The target was a bacterial ester cyclase: MSHHLKAFVRGYFSAISGKAKPATLVNRYVADSDEELKQHIAFFEAAFPRYELTVDDIIEEGDKVAVRATFKGVHKGDLMGIAPTGQHVTLPLFLIYRVAKDKIVEHWMGVDQMELMKQLKVSEMA

The starting antibody Fv, with heavy (HC) and light (LC) chains each numbered sequentially, was: VH: QVQLQESGPGLVKPSETLSLTCAVSGHSDSSSTLDGWIRQPPGRGLEWIGSIGYTGKTYTNPSLKSRATISVDTSKNQFSLKLNSVTAADTAVYYCARHNVLEVHLRYWGQGTLVTVSS VL: DIQLTQSPSFLSASVGDRVTIICRASQGSYNGLAWYQQKPGKAPKLLIYAADKLASGVPSRFSGSGSGTEFTLTISSLQPEDFATYYCQQYEWWLTTFGQGTKVEIK

The predicted pose of the binder on its target:
């Protein structure tokens, strides 16, 4: 009966994937209660301009939507003090969104930061 | 091999700015490091203040973001903290620390410096 | 935001005891978890990184385990010099979070 939450999350991915992600667009989908998600989006967009998100699986239960997704981007901005490498990155992401009043109000994100850094071919310190 | 040393005034008056510098010495390929500030109020736990990378990009604890500024001077192998509008709650031992962005731990720590905020 | 909760906050044990300290994260992380020892008046010292890897120079009586949201620091045979406060720590991109600490006293 609650299929509209999955449709909302698919719409959110479609709106931002492969596109610039200004605050005005992000604020349409993400509530002020989840400032952390807004910061995550800005952080990844700054390092990987116009990064793509693909929905691989999507499951809904109650007020939550769980997504298995694929992130794709090219490292063209500063990432945690690492200068742009030009490397292409493909990563699995795992997300759970709580949705209320047609906005994301809370999220949980699983992503392998060390795998990302390995794909950038960053040498470890000696 | 890497050594860190905090320096700055040990006493700061309320409403003023706390200012600390961390000098880094020893082997220092810093192009993939994040250098940070951590504080510990007397008898309390550790609180991360913020970190700065070689490029000057900073990341700051949201609870302190309006008051804390972290900067780096790569020519001197130093990084600094300024914390504005201090109160007695900012009394703490302040540590500087360094890690590689590929790691999720703070391997190198300074010895810490006590900063007391008092009239 | 990741929150780290340690248990217990305080414990008292005898030399030779096996001691375990638990760190629970509000969210799982692929980046692993670090453990630090801090003695009074000293800076924290790294013990364990990446959940289960022993830092250089750390005695083998220290070990770490765990994954997902629950991690454990174990001291297999407590020594007098192990009187300290222990902190877990986790990184998530631009954020660094410490647990509230566990103070270990030797009886």
């Amino acid at each position: 009966m609650s299929h509209h939450l999955k449709a909302f999350v698919r719409g959110y991915f479609s709106a931002i994937s492969g596109k610039a992600k200004p605050a005005t667009l992000v604020n349409r989908y993400v509530a002020d209660s989840d400032e952390e998600l807004k910061q995550h989006i800005a952080f990844f967009e700054a390092a990987f301009p116009r990064y793509e998100l693909t929905v691989d699986d999507i499951i809904e239960e109650g007020d939550k939507v769980a997504v298995r997704a694929t992130f794709k981007g090219v490292h063209k901005g500063d990432l945690m003090g690492i200068a742009p490498t030009g490397q292409h990155v493909t990563l699995p992401l795992f997300l759970i969104y709580r949705v209320a009043k047609d906005k994301i109000v809370e999220h949980w994100m699983g992503v392998d930061q060390m795998e990302l850094m390995k794909q950038l071919k960053v040498s470890e310190m000696a | 091999q890497v050594q860190l040393q905090e320096s700055g005034p040990g006493l700061v008056k309320p409403s003023e700015t706390l200012s600390l510098t961390c000098a880094v010495s020893g082997h220092s390929d810093s192009s993939s490091t994040l250098d940070g500030w951590i504080r510990q109020p007397p008898g309390r736990g550790l609180e991360w203040i913020g970190s700065i990378g070689y490029t000057g990009k900073t990341y700051t604890n949201p609870s302190l973001k309006s008051r804390a500024t972290i900067s780096v001077d790569t020519s001197k192998n130093q990084f600094s903290l300024k914390l504005n509008s201090v109160t007695a709650a900012d009394t703490a031992v302040y540590y500087c620390a360094r890690h590689n962005v590929l790691e999720v731990h703070l391997r190198y720590w300074g010895q810490g410096t006590l900063v007391t905020v008092s009239s | 935001d990741i929150q780290l909760t340690q248990s217990p906050s305080f414990l008292s044990a005898s030399v030779g005891d096996r001691v375990t300290i638990i760190c629970r994260a509000s969210q799982g992380s692929y980046n692993g978890l670090a453990w630090y020892q801090q003695k009074p008046g000293k800076a924290p010292k790294l013990l364990i990184y990446a959940a289960d890897k022993l830092a250089s120079g750390v005695p083998s009586r220290f070990s770490g385990s765990g994954s997902g949201t629950e991690f454990t620091l174990t001291i297999s045979s407590l020594q007098p010099e192990d009187f300290a406060t222990y902190y877990c720590q986790q990184y998530e991109w631009w954020l660094t979070t410490f647990g509230q600490g566990t103070k270990v006293e030797i009886k």

All structures and binding effects described here were inferred by computation, not observed in experiments.

## Mutant 1

HC S31E + Y59R came out behind the starting design, the first reference, in the prediction. HC S31 had only grazed target G81, whereas HC Y59 had packed against target F43 and M80 and hydrogen-bonded to the M80 backbone. The mutant could not be placed reliably, but charged arginine seemed a poor match for that nonpolar patch.

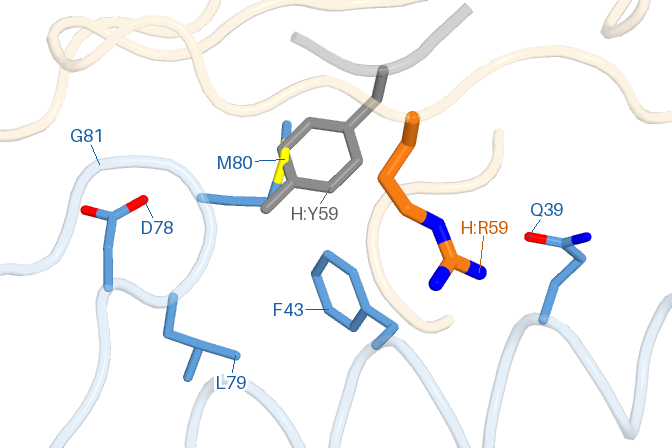
HC Y59R near target F43 and M80, with the old side chain gray, the new one orange and target residues blue. The close-ups each come from a single predicted structure, whose polar contacts are dashed; the text follows the consensus of the predictions, so the two can differ.

## Mutant 2

The prediction put HC L34Y + K57S + V101S + L102P far behind. HC L34, V101 and L102 had supplied aliphatic contacts to target M80, I82, M117 and V122, while HC K57 lay against target D78. No dependable pose emerged; disturbing so much hydrophobic packing at once was a plausible cause.

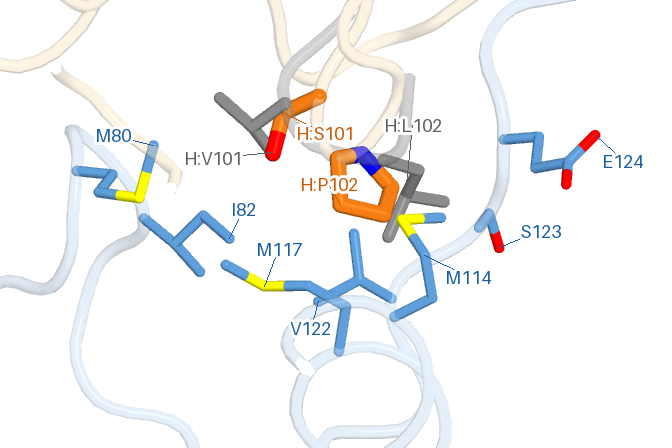
HC L102P + V101S overlaid on the reference pose, near target M80, I82, M117 and V122.

## Mutant 3

LC E92N + W93H finished far behind in the prediction, with its pose unresolved. Neutralizing LC E92 should have eased repulsion from target E36. However, LC W93 had packed against target F43, F44, V111, Q113 and L116, and the smaller, more polar histidine probably could not cover that surface.

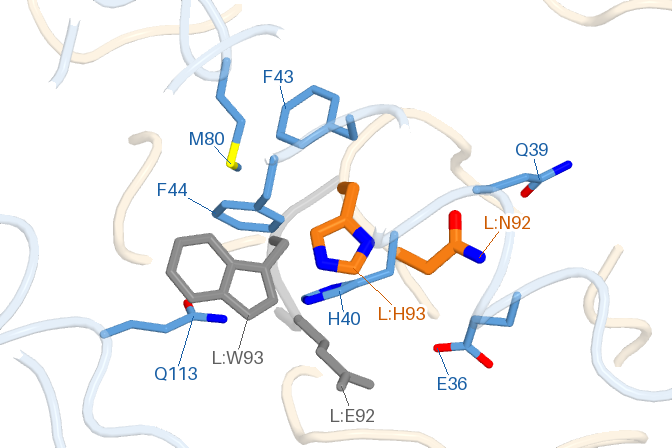
LC W93H + E92N near target E36, F43, F44 and Q113.

## Mutant 4

HC Y59V + LC W94L fell far behind in the prediction. Both original rings had touched target F43, with LC W94 also lying against target Q39 and H40. The new arrangement was uncertain, but the result suggested that hydrophobicity without aromatic size was insufficient.

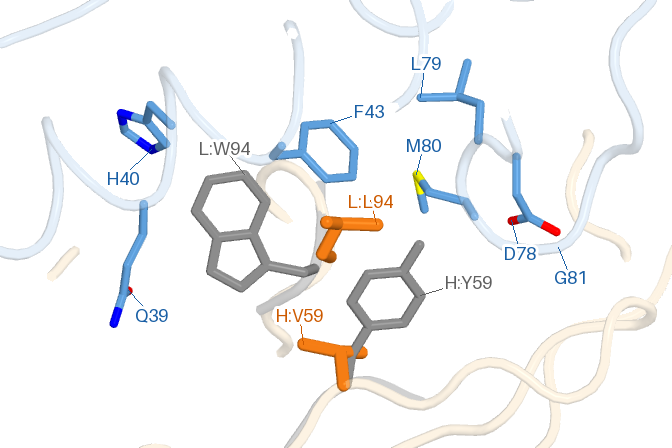
LC W94L + HC Y59V overlaid on the reference pose, near target H40, F43 and M80.

## Mutant 5

For HC T55S + V101N + LC W93F, the predicted result was far behind the reference, without a trustworthy pose. Serine kept the hydroxyl with which HC T55 had bonded to target D78. The likelier liabilities were a polar amide replacing the valine against target I82 and a smaller ring replacing the tryptophan.

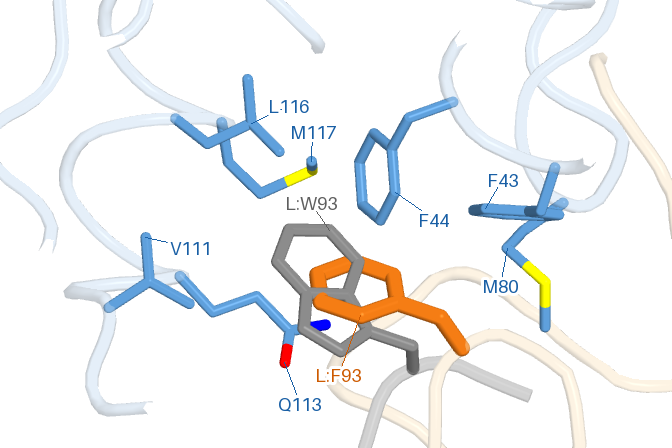
LC W93F near target F43, F44, Q113 and L116.

## Mutant 6

HC D29L + S32Y + LC E92S + W93S also came out far behind in the prediction. HC D29 had brushed target M125, and HC S32 had touched target V122. No clear pose was found, but removing the LC W93 ring probably outweighed any charge relief near target E36.

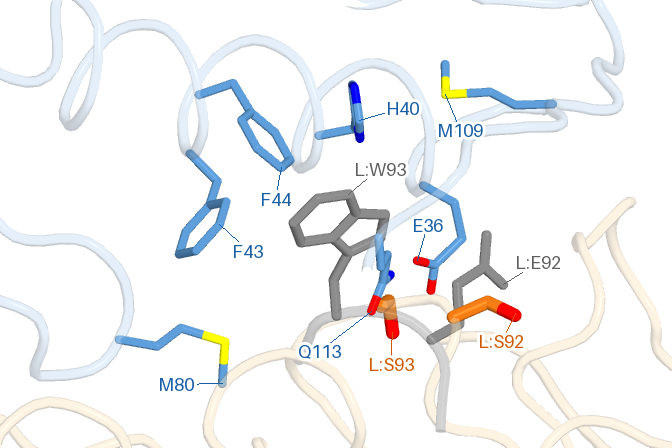
LC W93S + E92S near target E36, F43, F44 and Q113.

## Mutant 7

HC G53D + L102G + LC Y30A + W94D was predicted to lie far behind and could not be positioned with confidence. It stripped large side chains from contacts with target M117 (HC L102), V111 (LC Y30) and F43 (LC W94). It also added charge where HC G53 had skimmed target G81.

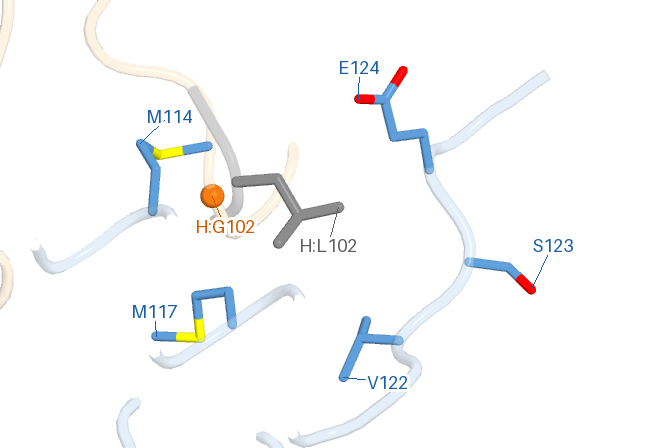
HC L102G overlaid on the reference pose, near target M117, V122 and E124.

## Mutant 8

The prediction left HC T55S + L102F + LC Y30N + W94P far behind, with no settled pose. The mutations altered contacts with target D78, M117 and D112, but proline at LC 94 was the strongest suspect. It removed the ring against target H40 and F43 and constrained the backbone next to LC W93.

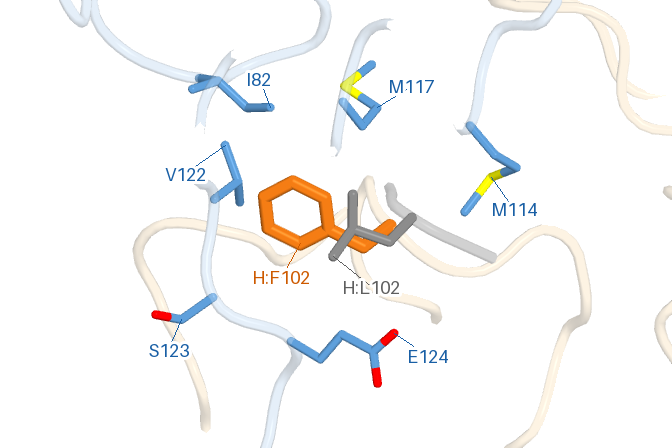
HC L102F overlaid on the reference pose, near target I82, M117 and V122.

## Mutant 9

HC L34N + LC W93P trailed far behind in the prediction, its placement uncertain. Asparagine replaced a nonpolar partner of target M80. Proline removed the tryptophan's broad packing and may have distorted the backbone that had hydrogen-bonded to target Q113.

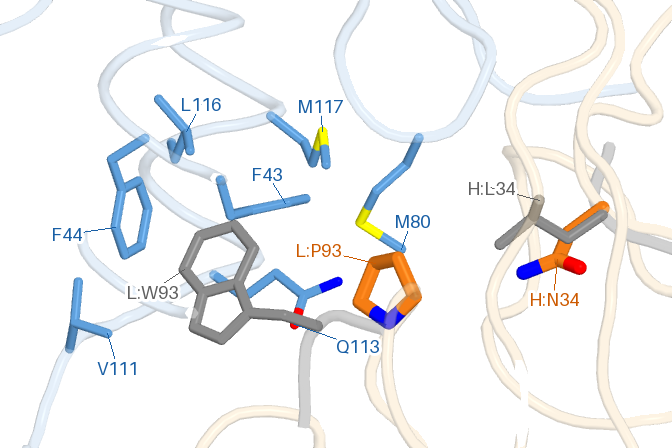
LC W93P + HC L34N overlaid on the reference pose, near target F43, M80 and Q113.

## Mutant 10

HC S31K + Y59L + LC Q27N came out behind in the prediction, again without a reliable pose. LC Q27 had made no lasting contact. Leucine lacked the ring and hydroxyl that HC Y59 had offered target F43 and M80, although, as in mutant 1, a new charge at HC 31 confounded the comparison.

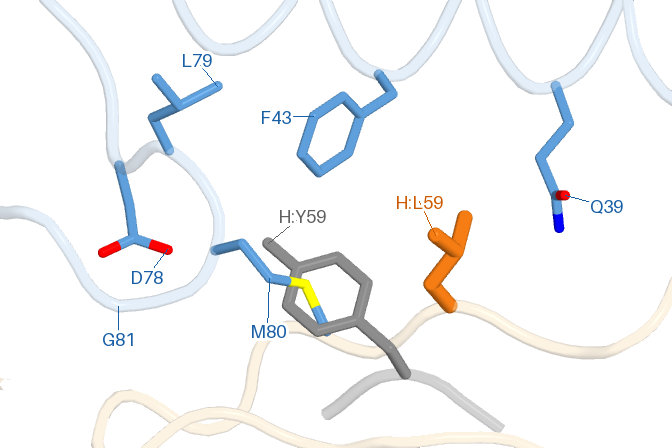
HC Y59L near target F43 and M80.

## Mutant 11

HC S32G + T33V came out ahead in the prediction and became the reference. The old residues had touched target V122 and M125. HC G32 instead formed a backbone-to-backbone hydrogen bond with target G81, while HC V33 lightly brushed target M80 and G81.

HC V101 and LC W93 gained packing on target M80, although HC T55 lost its packing on target D78 and G81, and HC L102 left target E124. Glycine's flexibility may have let the HC loop settle against the target loop, but neither mutation was tested alone.

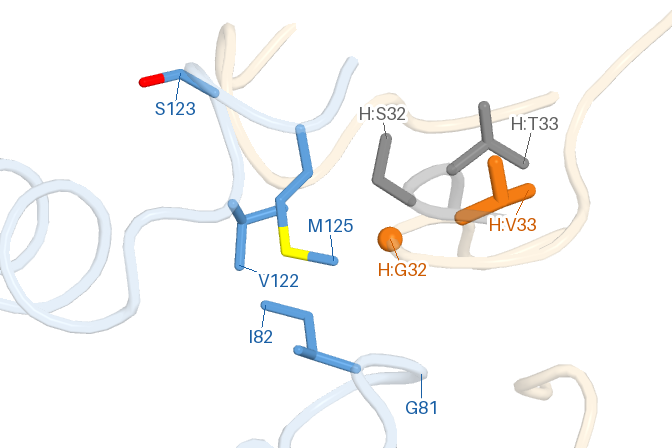
HC S32G + T33V near target G81, V122 and M125.

## Mutant 12

HC L102Q + LC Y30W + W93N landed far behind the new reference in the prediction. Amides replaced hydrophobic partners of target M117 and V122 (HC L102) and of target F43, F44 and M80 (LC W93). The pose was indeterminate, so the larger ring at LC 30, formerly against target V111, could not be judged.

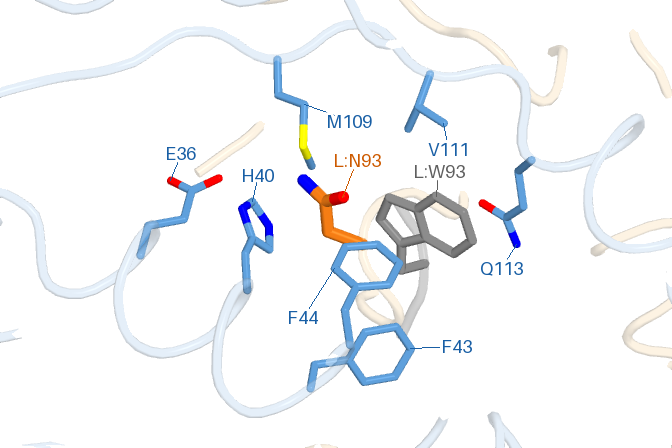
LC W93N overlaid on the reference pose, near target F43, F44 and Q113.

## Mutant 13

HC G53S + L102F came out about level in the prediction and was not retained. HC S53 added only a glancing contact with target D78. HC F102 kept target M117 and exchanged V122 and S123 for I82, while HC V101 lost target M117. Packing appeared to be redistributed rather than improved.

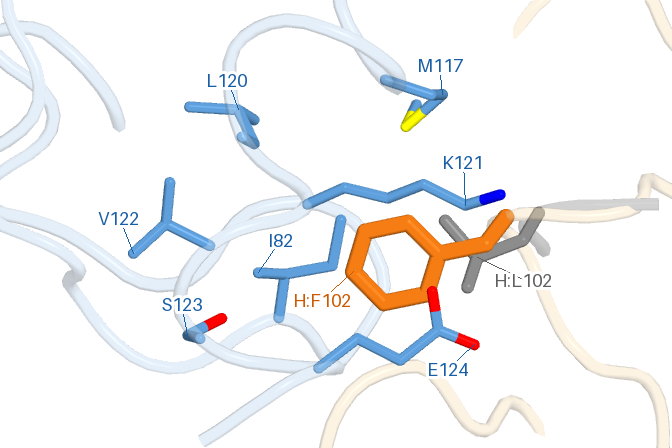
HC L102F near target I82, M117 and V122.

## Mutant 14

HC S31N + T55S + LC Y30N + N31G moved ahead in the prediction, becoming the reference. Light contacts at HC 31 and 55 gave way to hydrogen bonds, from N31 to the target A83 backbone and from S55 to target D78. HC Y54 gained packing on target D78 and A83.

LC N30 traded the tyrosine's contact with target V111 for a hydrogen bond to D112 and packing on D112 and M114. LC 31 had no steady contact before or after. Small polar groups seemed to suit these carboxylates and backbone edges, though the credit could not be divided.

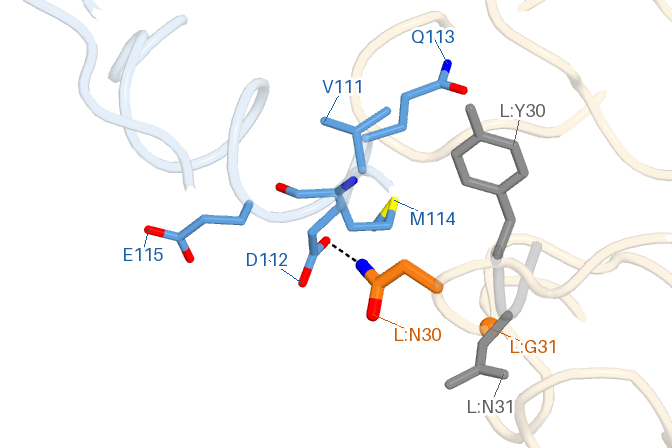
LC Y30N + N31G near target V111, D112 and M114.

## Mutant 15

With HC Y54V + Y59E, the design dropped far behind in the prediction and lacked a credible pose. HC Y54 had covered target D78, G81 and A83, and HC Y59 had rested on target M80. Valine probably lacked the reach, and glutamate the nonpolar surface, to replace them.

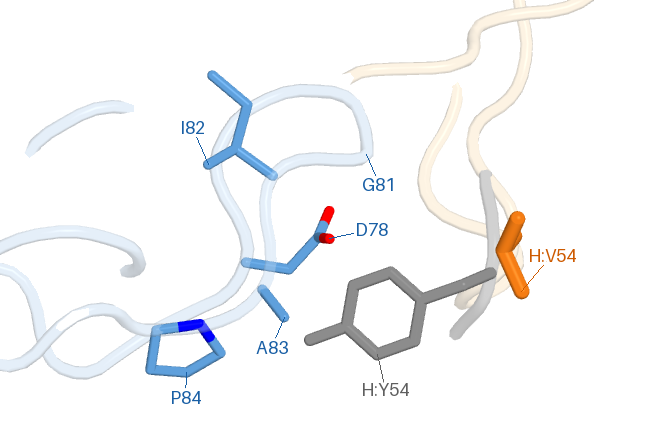
HC Y54V near target D78, G81 and A83.

## Mutant 16

HC N31D + L34N + R98M + LC Y91F ended far behind in the prediction, with its geometry in doubt. Aspartate lacked the amide donor that may have bonded to the target A83 backbone, and asparagine again replaced the leucine against target M80. HC R98 had no stable contact, and LC Y91 had only grazed target Q113.

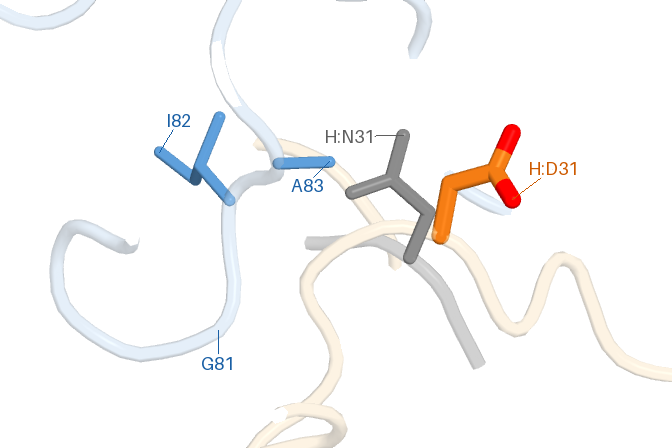
HC N31D overlaid on the reference pose, near target G81, I82 and A83.

## Mutant 17

HC G53S + L102F + LC Y91L came out ahead in the prediction and was kept. HC S53 hydrogen-bonded to target D78, where glycine had only skimmed G81. HC F102 retained target I82 and exchanged M117 and V122 for L120 and K121. LC L91 turned a faint contact with target Q113 into a backbone hydrogen bond.

HC N31 also gained a hydrogen bond to target E124, and LC E92 no longer lay close to target E36. The HC pair had made little difference in mutant 13, but the reference had since changed, so the gain could not be assigned to LC Y91L alone.

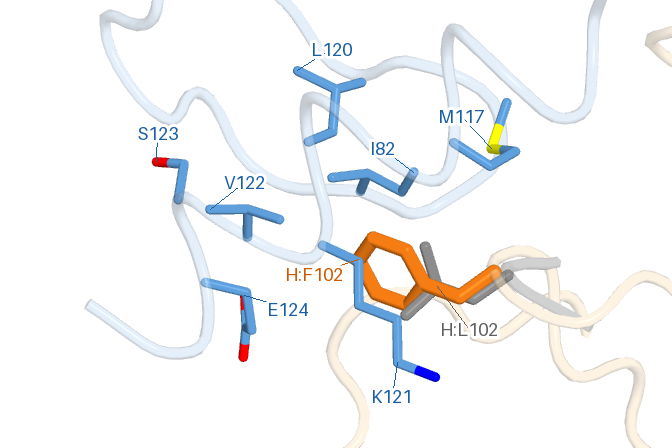
HC L102F near target I82, L120 and K121.

## What the predictions favored

Mutant 17 was the best design overall, far ahead of the start in the prediction, with a moderately confident interface. It carried HC S31N + S32G + T33V + G53S + T55S + L102F and LC Y30N + N31G + Y91L.

Its sequence was: VH: QVQLQESGPGLVKPSETLSLTCAVSGHSDSNGVLDGWIRQPPGRGLEWIGSISYSGKTYTNPSLKSRATISVDTSKNQFSLKLNSVTAADTAVYYCARHNVFEVHLRYWGQGTLVTVSS VL: DIQLTQSPSFLSASVGDRVTIICRASQGSNGGLAWYQQKPGKAPKLLIYAADKLASGVPSRFSGSGSGTEFTLTISSLQPEDFATYYCQQLEWWLTTFGQGTKVEIK

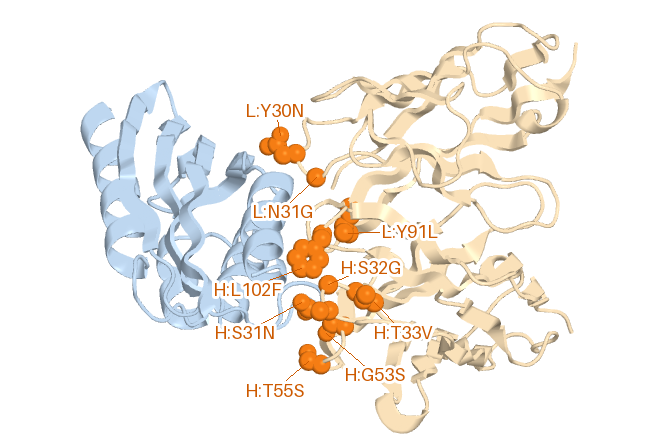
The final complex, with the target pale blue, the binder pale orange and side chains differing from the start as orange spheres.

The predictions favored large aromatics around target F43: LC W93, LC W94 and HC Y59. Hydrophobic HC L34, V101 and F102 together covered target M80, I82, M117 and L120, while HC Y54 lay along the target loop from D78 to A83.

Around this core, they favored small residues that could hydrogen-bond: HC S53 and S55 to target D78, HC G32 to target G81, and HC N31 to target A83 and E124. LC N30 and the backbones of LC L91 and W93 engaged target D112 to M114, and HC E103 formed a salt bridge with target K121.

The changes to avoid were shrinking the core aromatics or putting polar residues or proline into the hydrophobic contacts, although these were always tested alongside other mutations. Acidic residues near target E36, where LC D1 lay in the final model, remained a possible liability.